The surface this binder covers is a helical face of an Hpt domain-containing protein from Sinirhodobacter, where hydrophobic and aromatic side chains lie among many acidic ones. The binder is a nanobody, numbered sequentially along its chain rather than by an antibody scheme. All structures and outcomes here are model predictions, plausible but untested by experiment.

Target: MIDWDRVTELRAEVGAEEFAEVVDLFLDEVETTLARLGQTPGQLEDELHFLKGSAWNLGFREFGALCQDGERRCVAGQEASVDPAAVRASYARSKQAFMARAAEFLSAA

Starting binder: QVQLVEYGGGSVQAGGYLRLSCVASGSISGLDYMGWYRQAPGKERELVASIEIDGDARYADSVKGRFTISRDNAKNTVYLQMNSLKPEDTAVYYCAAGLAGLRSYLYWGQGTQVTVSS

Modelled complex:
């Protein structure tokens, strides 16, 4: 589920004119990180921390909670219990939900 | 919108010190990173120091041991204490801020001149 109040707040923070570009940058950077998630030894905690920040700003509540849980597992030495495929699947669902209403927020003015 | 305003630039002799501050205002709830970049004439803008909201700080090698970055989250202000200044530190210093989870988009201040005379 998407926190649309957060999406509205982000739009105000970056400005209506830049919001579409900022969203595109967020999605591109998240997808780049997801493509390599868990493939570099020792980087999984930092990757999940980054994804948690992106999720917070985009209002991707379920994706963000999953990234936070994964980050906590890494801190506890349990990184092997993190499933990158599940993280990617949660993002895909969140993106689909977001894009279903995104046009309401992506147009300038 | 986010606005960043730098304070504290000026001219000093080599070996001197300056303290810069940068105040962030506006709709700033999404920010995590704040930092300082500098640009000398004819050079590319380079990172000097950055600090995350949790206090985790990073420094360029050229300033380690001489510069200290800190932040006051209650005031949305970041500081750069610059000690043992060298003529090579002469530059326009820019405050920058970034959104959590986004590396490629930064807000920028207008810059403040720092001049270090030999």
């Amino acid at each position: 589920m998407i926190d649309w109040d957060r999406v509205t707040e982000l739009r105000a923070e970056v400005g209506a004119e830049e919001f579409a570009e900022v969203v595109d940058l967020f999605l591109d950077e998240v997808e780049t990180t997801l493509a390599r998630l868990g493939q570099t030894p020792g980087q999984l905690e930092d990757e999940l921390h980054f994804l948690k920040g992106s999720a917070w700003n985009l209002g991707f509540r379920e994706f963000g909670a999953l990234c936070q849980d994964g980050e906590r597992r890494c801190v506890a030495g349990q990184e092997a219990s993190v499933d990158p495929a599940a993280v990617r699947a949660s993002y895909a669902r969140s993106k689909q939900a977001f894009m279903a209403r995104a046009a309401e927020f992506l147009s300038a003015a | 919108q986010v606005q960043l305003v730098e304070y504290g630039g000026g001219s000093v002799q080599a070996g001197g010190y300056l303290r810069l501050s940068c105040v962030a205002s506006g709709s700033i709830s999404g920010l995590d990173y704040m930092g300082w970049y500098r640009q000398a004439p004819g050079k590319e803008r380079e990172l000097v120091a950055s600090i995350e909201i949790d206090g985790d700080a990073r420094y360029a090698d050229s300033v380690k041991g001489r510069f200290t970055i800190s932040r006051d989250n209650a005031k949305n202000t970041v500081y750069l204490q610059m000690n043992s200044l060298k003529p090579e530190d002469t530059a326009v210093y820019y405050c920058a801020a970034g959104l959590a989870g986004l590396r490629s988009y930064l807000y920028w201040g207008q810059g403040t001149q720092v001049t270090v005379s030999s």

At the outset, the binder's CDR3 loop makes most of the contacts, while CDR1 reaches toward target E13. Each step applies one or more swaps to the parent, meaning the best design so far.

Step 1 is A100G. This CDR3 alanine rests against target G53, and its backbone hydrogen-bonds to target N57. The variant is predicted to engage the target about as strongly as the parent, which stays. Glycine keeps the backbone bond and gives up the packing. Binder E52 and R58 find target H49 and D46 while contacts from CDR1 and the N-terminus fade, so gains and losses may cancel.

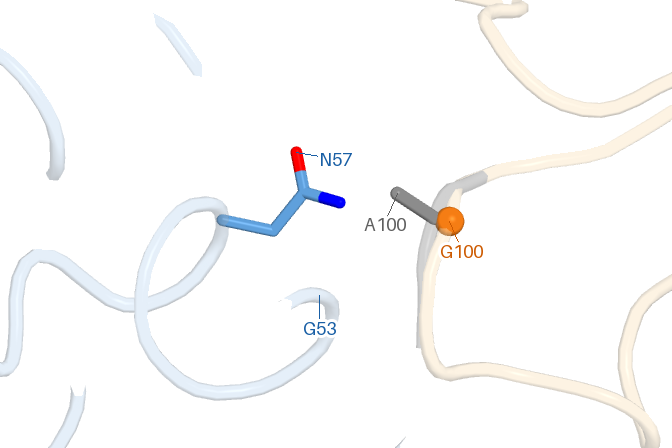
A100G beside target G53 and N57, with the old side chain gray, the new one orange and target residues blue. These views use one predicted model apiece and draw its polar contacts as dashes; the discussion ignores those that don't recur across predictions.

Step 2 is G101Y, at a CDR3 glycine whose backbone hydrogen-bonds to target S54. Versus the parent, it is predicted to bind far worse. No reliable pose emerges. The loop probably lies too close to the target here to admit a ring.

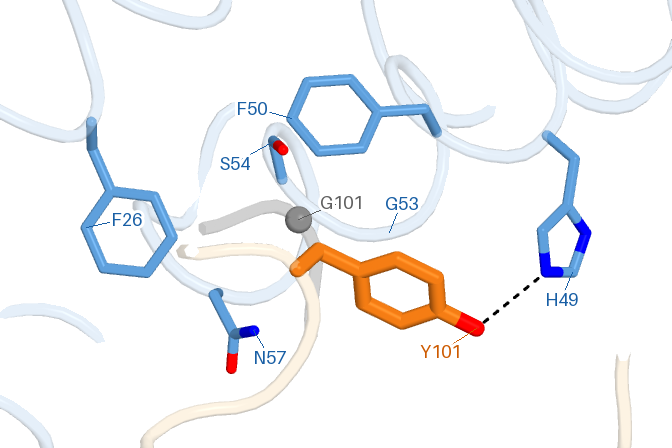
G101Y among target F26, H49, F50, G53, S54 and N57.

Step 3 is L106M, at a CDR3 leucine with no lasting target contact. This is a probable improvement, and it becomes the parent. Methionine makes no steady contact either, so the local contacts do not explain the gain. Elsewhere, binder D32 and E52 form hydrogen bonds to target N57 and H49, binder D56 nears the like-charged target E71, and some CDR1 and N-terminal contacts disappear. The binder may be settling differently.

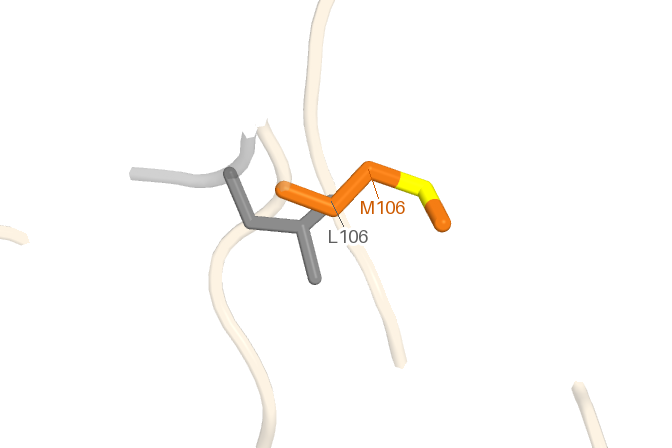
L106M, with no target residue close enough to draw.

Step 4 is S104T. This CDR3 serine hydrogen-bonds to target E29 through both backbone and side chain. Predicted binding is reduced. Threonine keeps those bonds and adds packing on E29, but the bonds from binder D32 and E52 vanish as CDR1 contacts return. The extra methyl may nudge the whole binder into a poorer position.

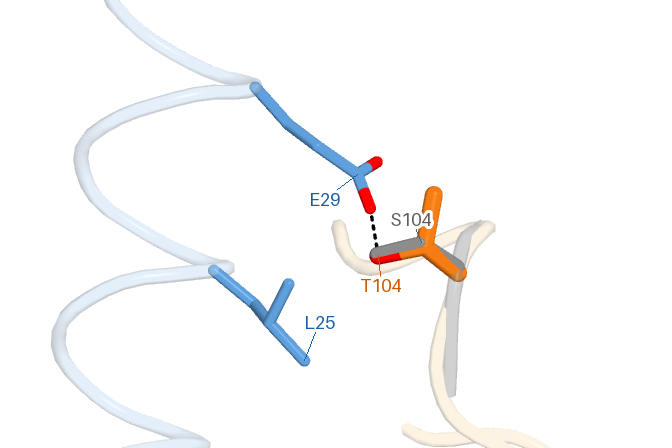
S104T beside target L25 and E29.

Step 5 is G30D/R103H. G30 in CDR1 only grazes target E13, while R103 in CDR3 lies against target F50 and bonds to target E29 through its backbone. Predicted binding suffers. H103 keeps both interactions, and D30 presses on E13. Bringing two acids together could be costly, as could losing a positive charge near an acidic surface; the pair does not separate these.

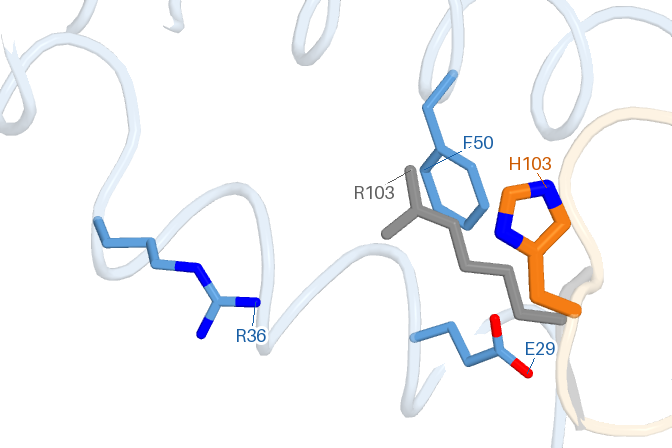
R103H beside target E29, R36 and F50.

Step 6 is A100V/Y105M. A100 holds its backbone bond to target N57, and Y105, also in CDR3, hydrogen-bonds to target E18 while covering target V22 and L25. The variant is predicted to engage less strongly than the parent. Methionine keeps the packing but loses the bond to E18, and valine keeps the backbone bond while pressing on target G53. Lost polar contact, crowding or both may be responsible.

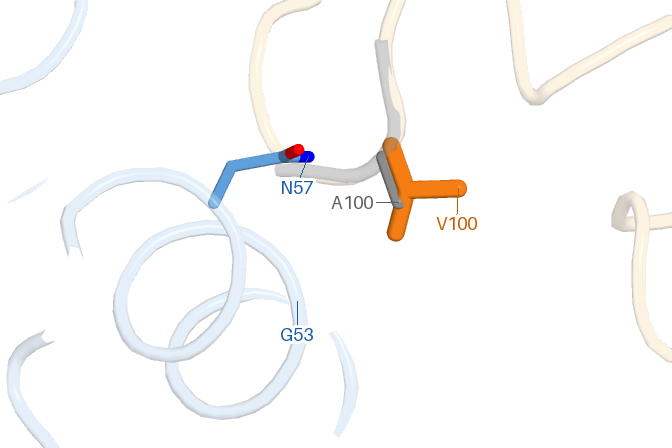
A100V beside target G53 and N57.

Step 7 is E52L/Y105R. Binder E52 in CDR2 hydrogen-bonds to target H49, and Y105 contacts target E18, V22 and L25. Versus the parent, the pair is predicted to bind better, and both swaps join L106M in the new parent. Leucine packs against target H49 and W56. Arginine forms salt bridges with target E18 and E21 while still lying along L25. Binder I53 and R58 also gain packing, on target W56 and E45. Hydrocarbon against rings and positive charge against acids both make sense, though neither swap can claim the gain alone.

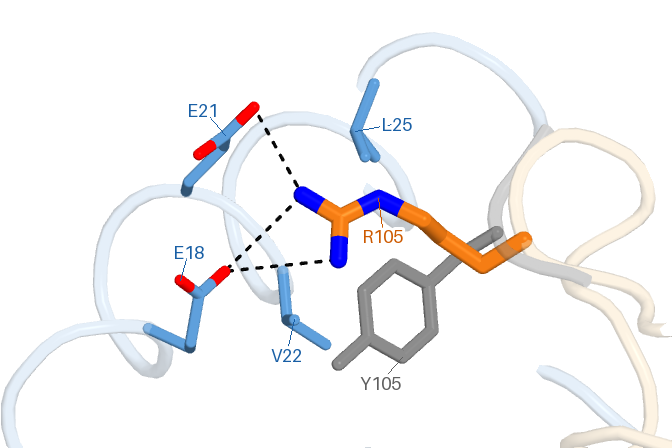
Y105R beside target E18, E21, V22 and L25.

Step 8 is L99A/R105N. L99 in CDR3 sits on target L10 and F26, and R105 pairs with target E18 and E21. The result is a probable impairment. Alanine merely brushes target F26 and N57, and asparagine loses the salt bridges and scarcely reaches L25. Both replacements seem too short for the job.

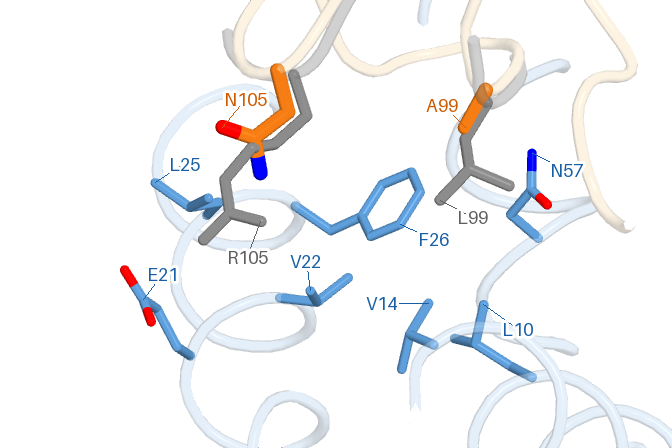
L99A/R105N among target L10, V14, E21, V22, L25, F26 and N57.

Step 9 is G30W/D56N. G30 skims target E13; binder D56 in CDR2 forms a salt bridge with target K52, although target E71 is close. Predicted binding is reduced. Tryptophan gains packing on E13, but asparagine makes only glancing contact with target H49 and K52. The salt bridge may be worth more than relief from E71, or the tryptophan may carry its own cost.

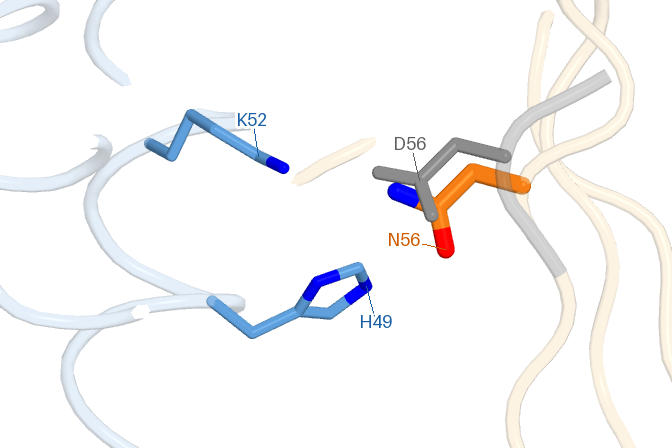
D56N beside target H49 and K52.

Step 10 is S29T/L52Q. Binder S29 in CDR1 hardly meets target E13, and L52 lies against target H49 and W56. Predicted binding suffers. Threonine packs on E13, while glutamine hydrogen-bonds to H49 and leaves W56. Trading hydrophobic cover for a polar contact is a plausible cause, though the threonine may contribute.

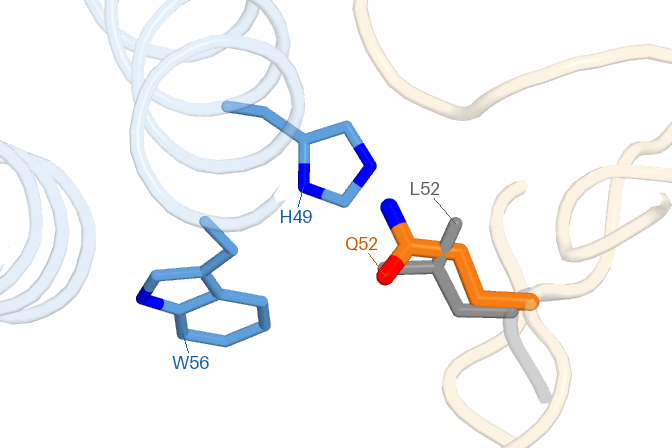
L52Q beside target H49 and W56.

Step 11 is D56F, replacing the binder aspartate paired with target K52. The variant is predicted to engage less strongly than the parent. Phenylalanine packs on target H49, but the salt bridge goes and binder I53 slips off target W56. Ring packing apparently cannot make up for these losses.

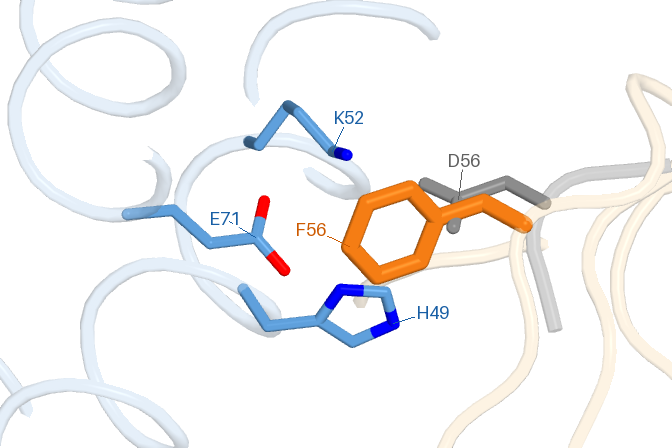
D56F beside target H49, K52 and E71.

Step 12 is L52Q alone, again replacing the leucine on target H49 and W56. Versus the parent, it is predicted to bind worse. Glutamine now barely reaches H49, binder I53 leaves W56, and R105 loses target E21 and L25. This swap is thus enough to do harm without S29T, and the distant losses suggest that leucine helps seat the whole binder.

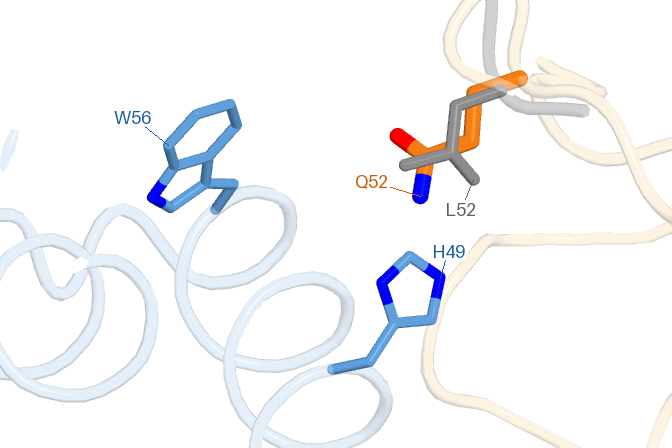
L52Q beside target H49 and W56.

Step 13 is R103I/R105Y. R103 contacts target E29 and F50, and R105 contacts target E18, E21 and L25. This is a probable impairment. Isoleucine preserves the backbone bond and the packing on F50. Tyrosine hydrogen-bonds to E18 and touches target V22, but the salt bridges are gone, and binder L52 leaves target W56. Removing both positive charges likely suits this acidic face poorly.

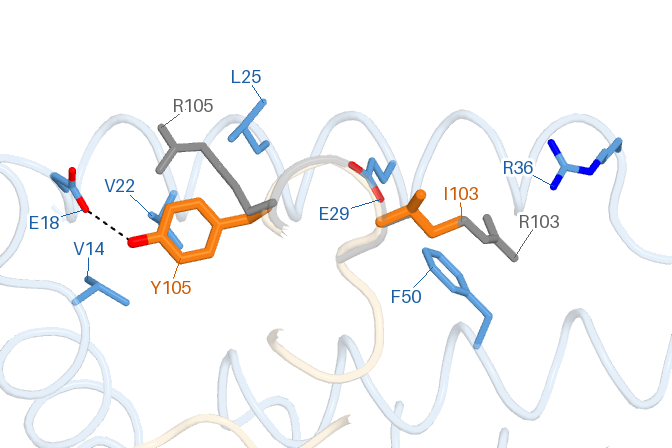
R103I/R105Y among target V14, E18, V22, L25, E29, R36 and F50.

Step 14 is L52V/D56S, changing the CDR2 leucine on target H49 and W56 and the aspartate paired with target K52. Predicted binding is reduced. Neither new residue keeps a steady contact, presumably for lack of reach and, in serine's case, charge. Binder I53 also loses target W56, and R105 loses target E21.

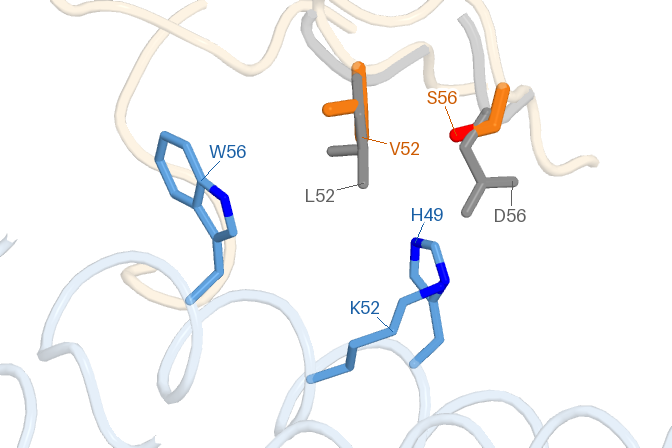
L52V/D56S beside target H49, K52 and W56.

Step 15 is L99V/A100T. L99 covers target L10 and F26, while A100 fits against target G53 and bonds to target N57. Predicted binding suffers badly. The model finds no convincing pose. Both newcomers branch right next to the backbone, which may crowd this stretch of CDR3, and valine also has less reach than leucine.

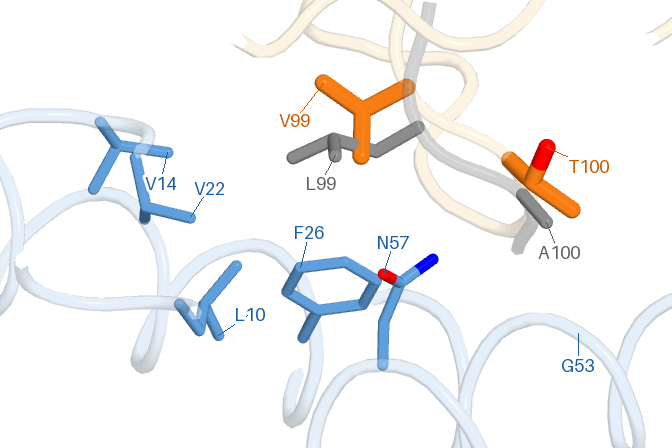
L99V/A100T among target L10, V14, V22, F26, G53 and N57.

Step 16 is S29N/G101T. Binder S29 is marginal at target E13, and G101 makes the backbone bond to target S54. The variant is predicted to engage far less strongly than the parent. Its placement is too uncertain to read contacts from. Given G101Y, lack of room at position 101 is the likelier cause, although S29N is not cleared.

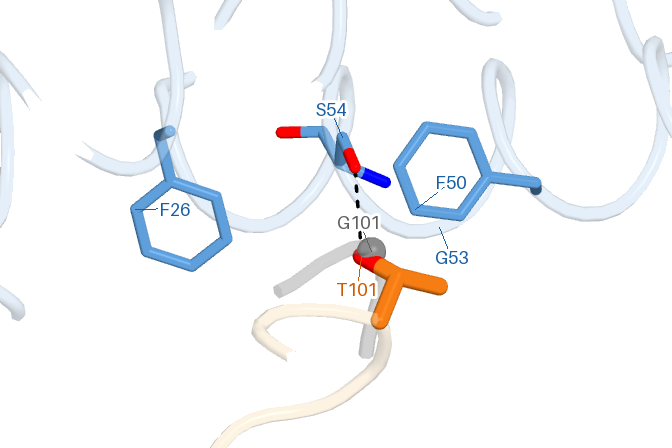
G101T among target F26, F50, G53 and S54.

Step 17 is R58N/L102R. R58 in CDR2 forms salt bridges with target E45, D46 and E71 and lies against target H49. L102 in CDR3 nestles among target L25, F26 and E29. Versus the parent, the pair is predicted to bind far worse. No dependable pose results. It plausibly pays twice, withdrawing a charge from an acidic cluster and pushing one into a largely hydrophobic site.

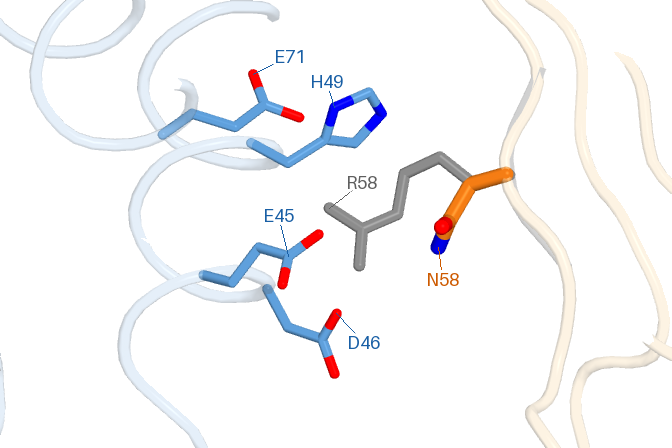
R58N, laid onto the parent's pose, beside target E45, D46, H49 and E71.

Step 18 is D54I/R58N. Binder D54 in CDR2 rests on target W56, and R58 sits in the acidic cluster. The outcome is a probable impairment. Isoleucine still packs on W56, while asparagine touches target H49 and offers a hydrogen bond to D46 in place of the salt bridges. Binder K64 picks up target E45, but I53 loses W56 and L102 loses target E29. Since R58N keeps a pose here, L102R probably contributes to the larger loss in step 17.

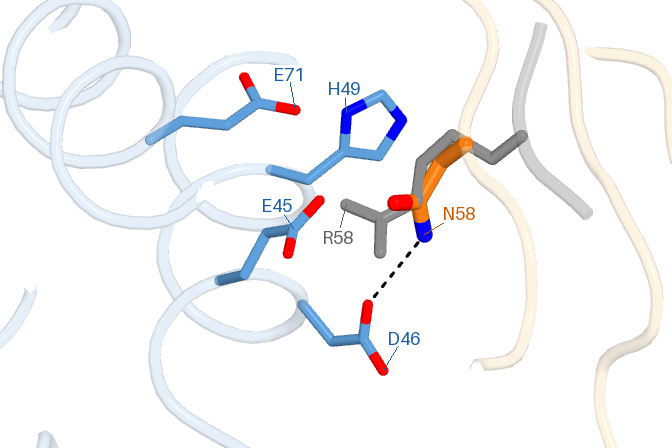
R58N beside target E45, D46, H49 and E71.

Step 19 is A100V alone, at the alanine against target G53 and N57. Predicted binding is greatly reduced. Valine keeps the backbone bond and packs on target G53 and W56, but binder L52 and I53 both lose W56. The larger side chain seems to wedge CDR2 away, so extra local contact comes at the expense of the wider fit.

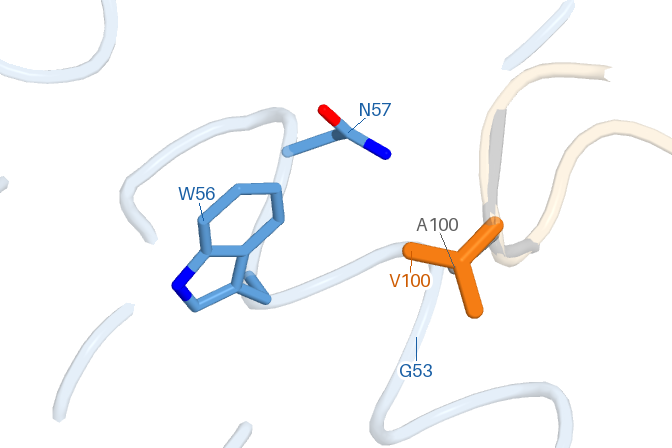
A100V beside target G53, W56 and N57.

The best design overall is the parent from step 7, carrying E52L/Y105R/L106M. It is predicted to bind far better than the starting nanobody, and its interface is modelled with confidence.

Final binder: QVQLVEYGGGSVQAGGYLRLSCVASGSISGLDYMGWYRQAPGKERELVASILIDGDARYADSVKGRFTISRDNAKNTVYLQMNSLKPEDTAVYYCAAGLAGLRSRMYWGQGTQVTVSS

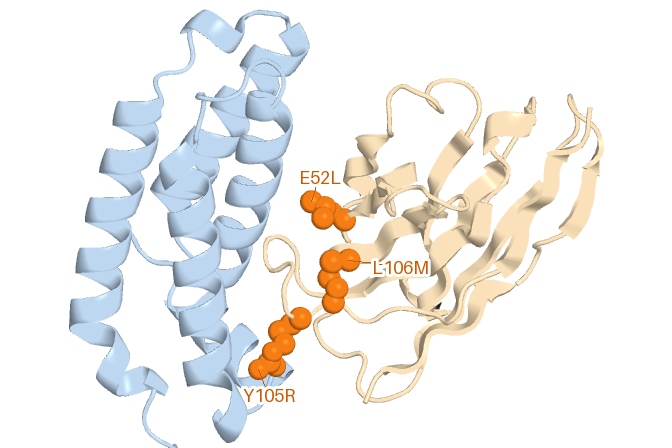
The whole final complex, with the target pale blue, the binder pale orange and side chains that differ from the start as orange spheres.

For this target, the predictions favor a CDR3 that lies close against the helices. Binder positions 100 and 101 bond to target N57 and S54 through the backbone and need to stay small: alanine or glycine at 100, glycine at 101. Leucines at 99 and 102 cover the hydrophobic patch around target F26, and serine is preferred to threonine at 104, beside target E29. Methionine is favored at 106 for reasons the contacts leave open.

Around that core, the predictions favor leucine at binder position 52, against target H49 and W56, and complementary charges: arginine at 105 for target E18 and E21, arginine at 58 for target E45, D46 and E71, and aspartate at 56 for target K52. Arginine at 103, on target F50, also looks worth keeping. The support for these arginines and the CDR3 leucines comes from paired swaps and is less direct.

The predictions argue against bulk or branching at 100 and 101, shorter or polar replacements for the interface leucines, and giving up salt bridges. Larger CDR1 side chains facing target E13 bring no predicted benefit in the combinations tried, and any added contact is suspect if it pulls CDR2 off target W56.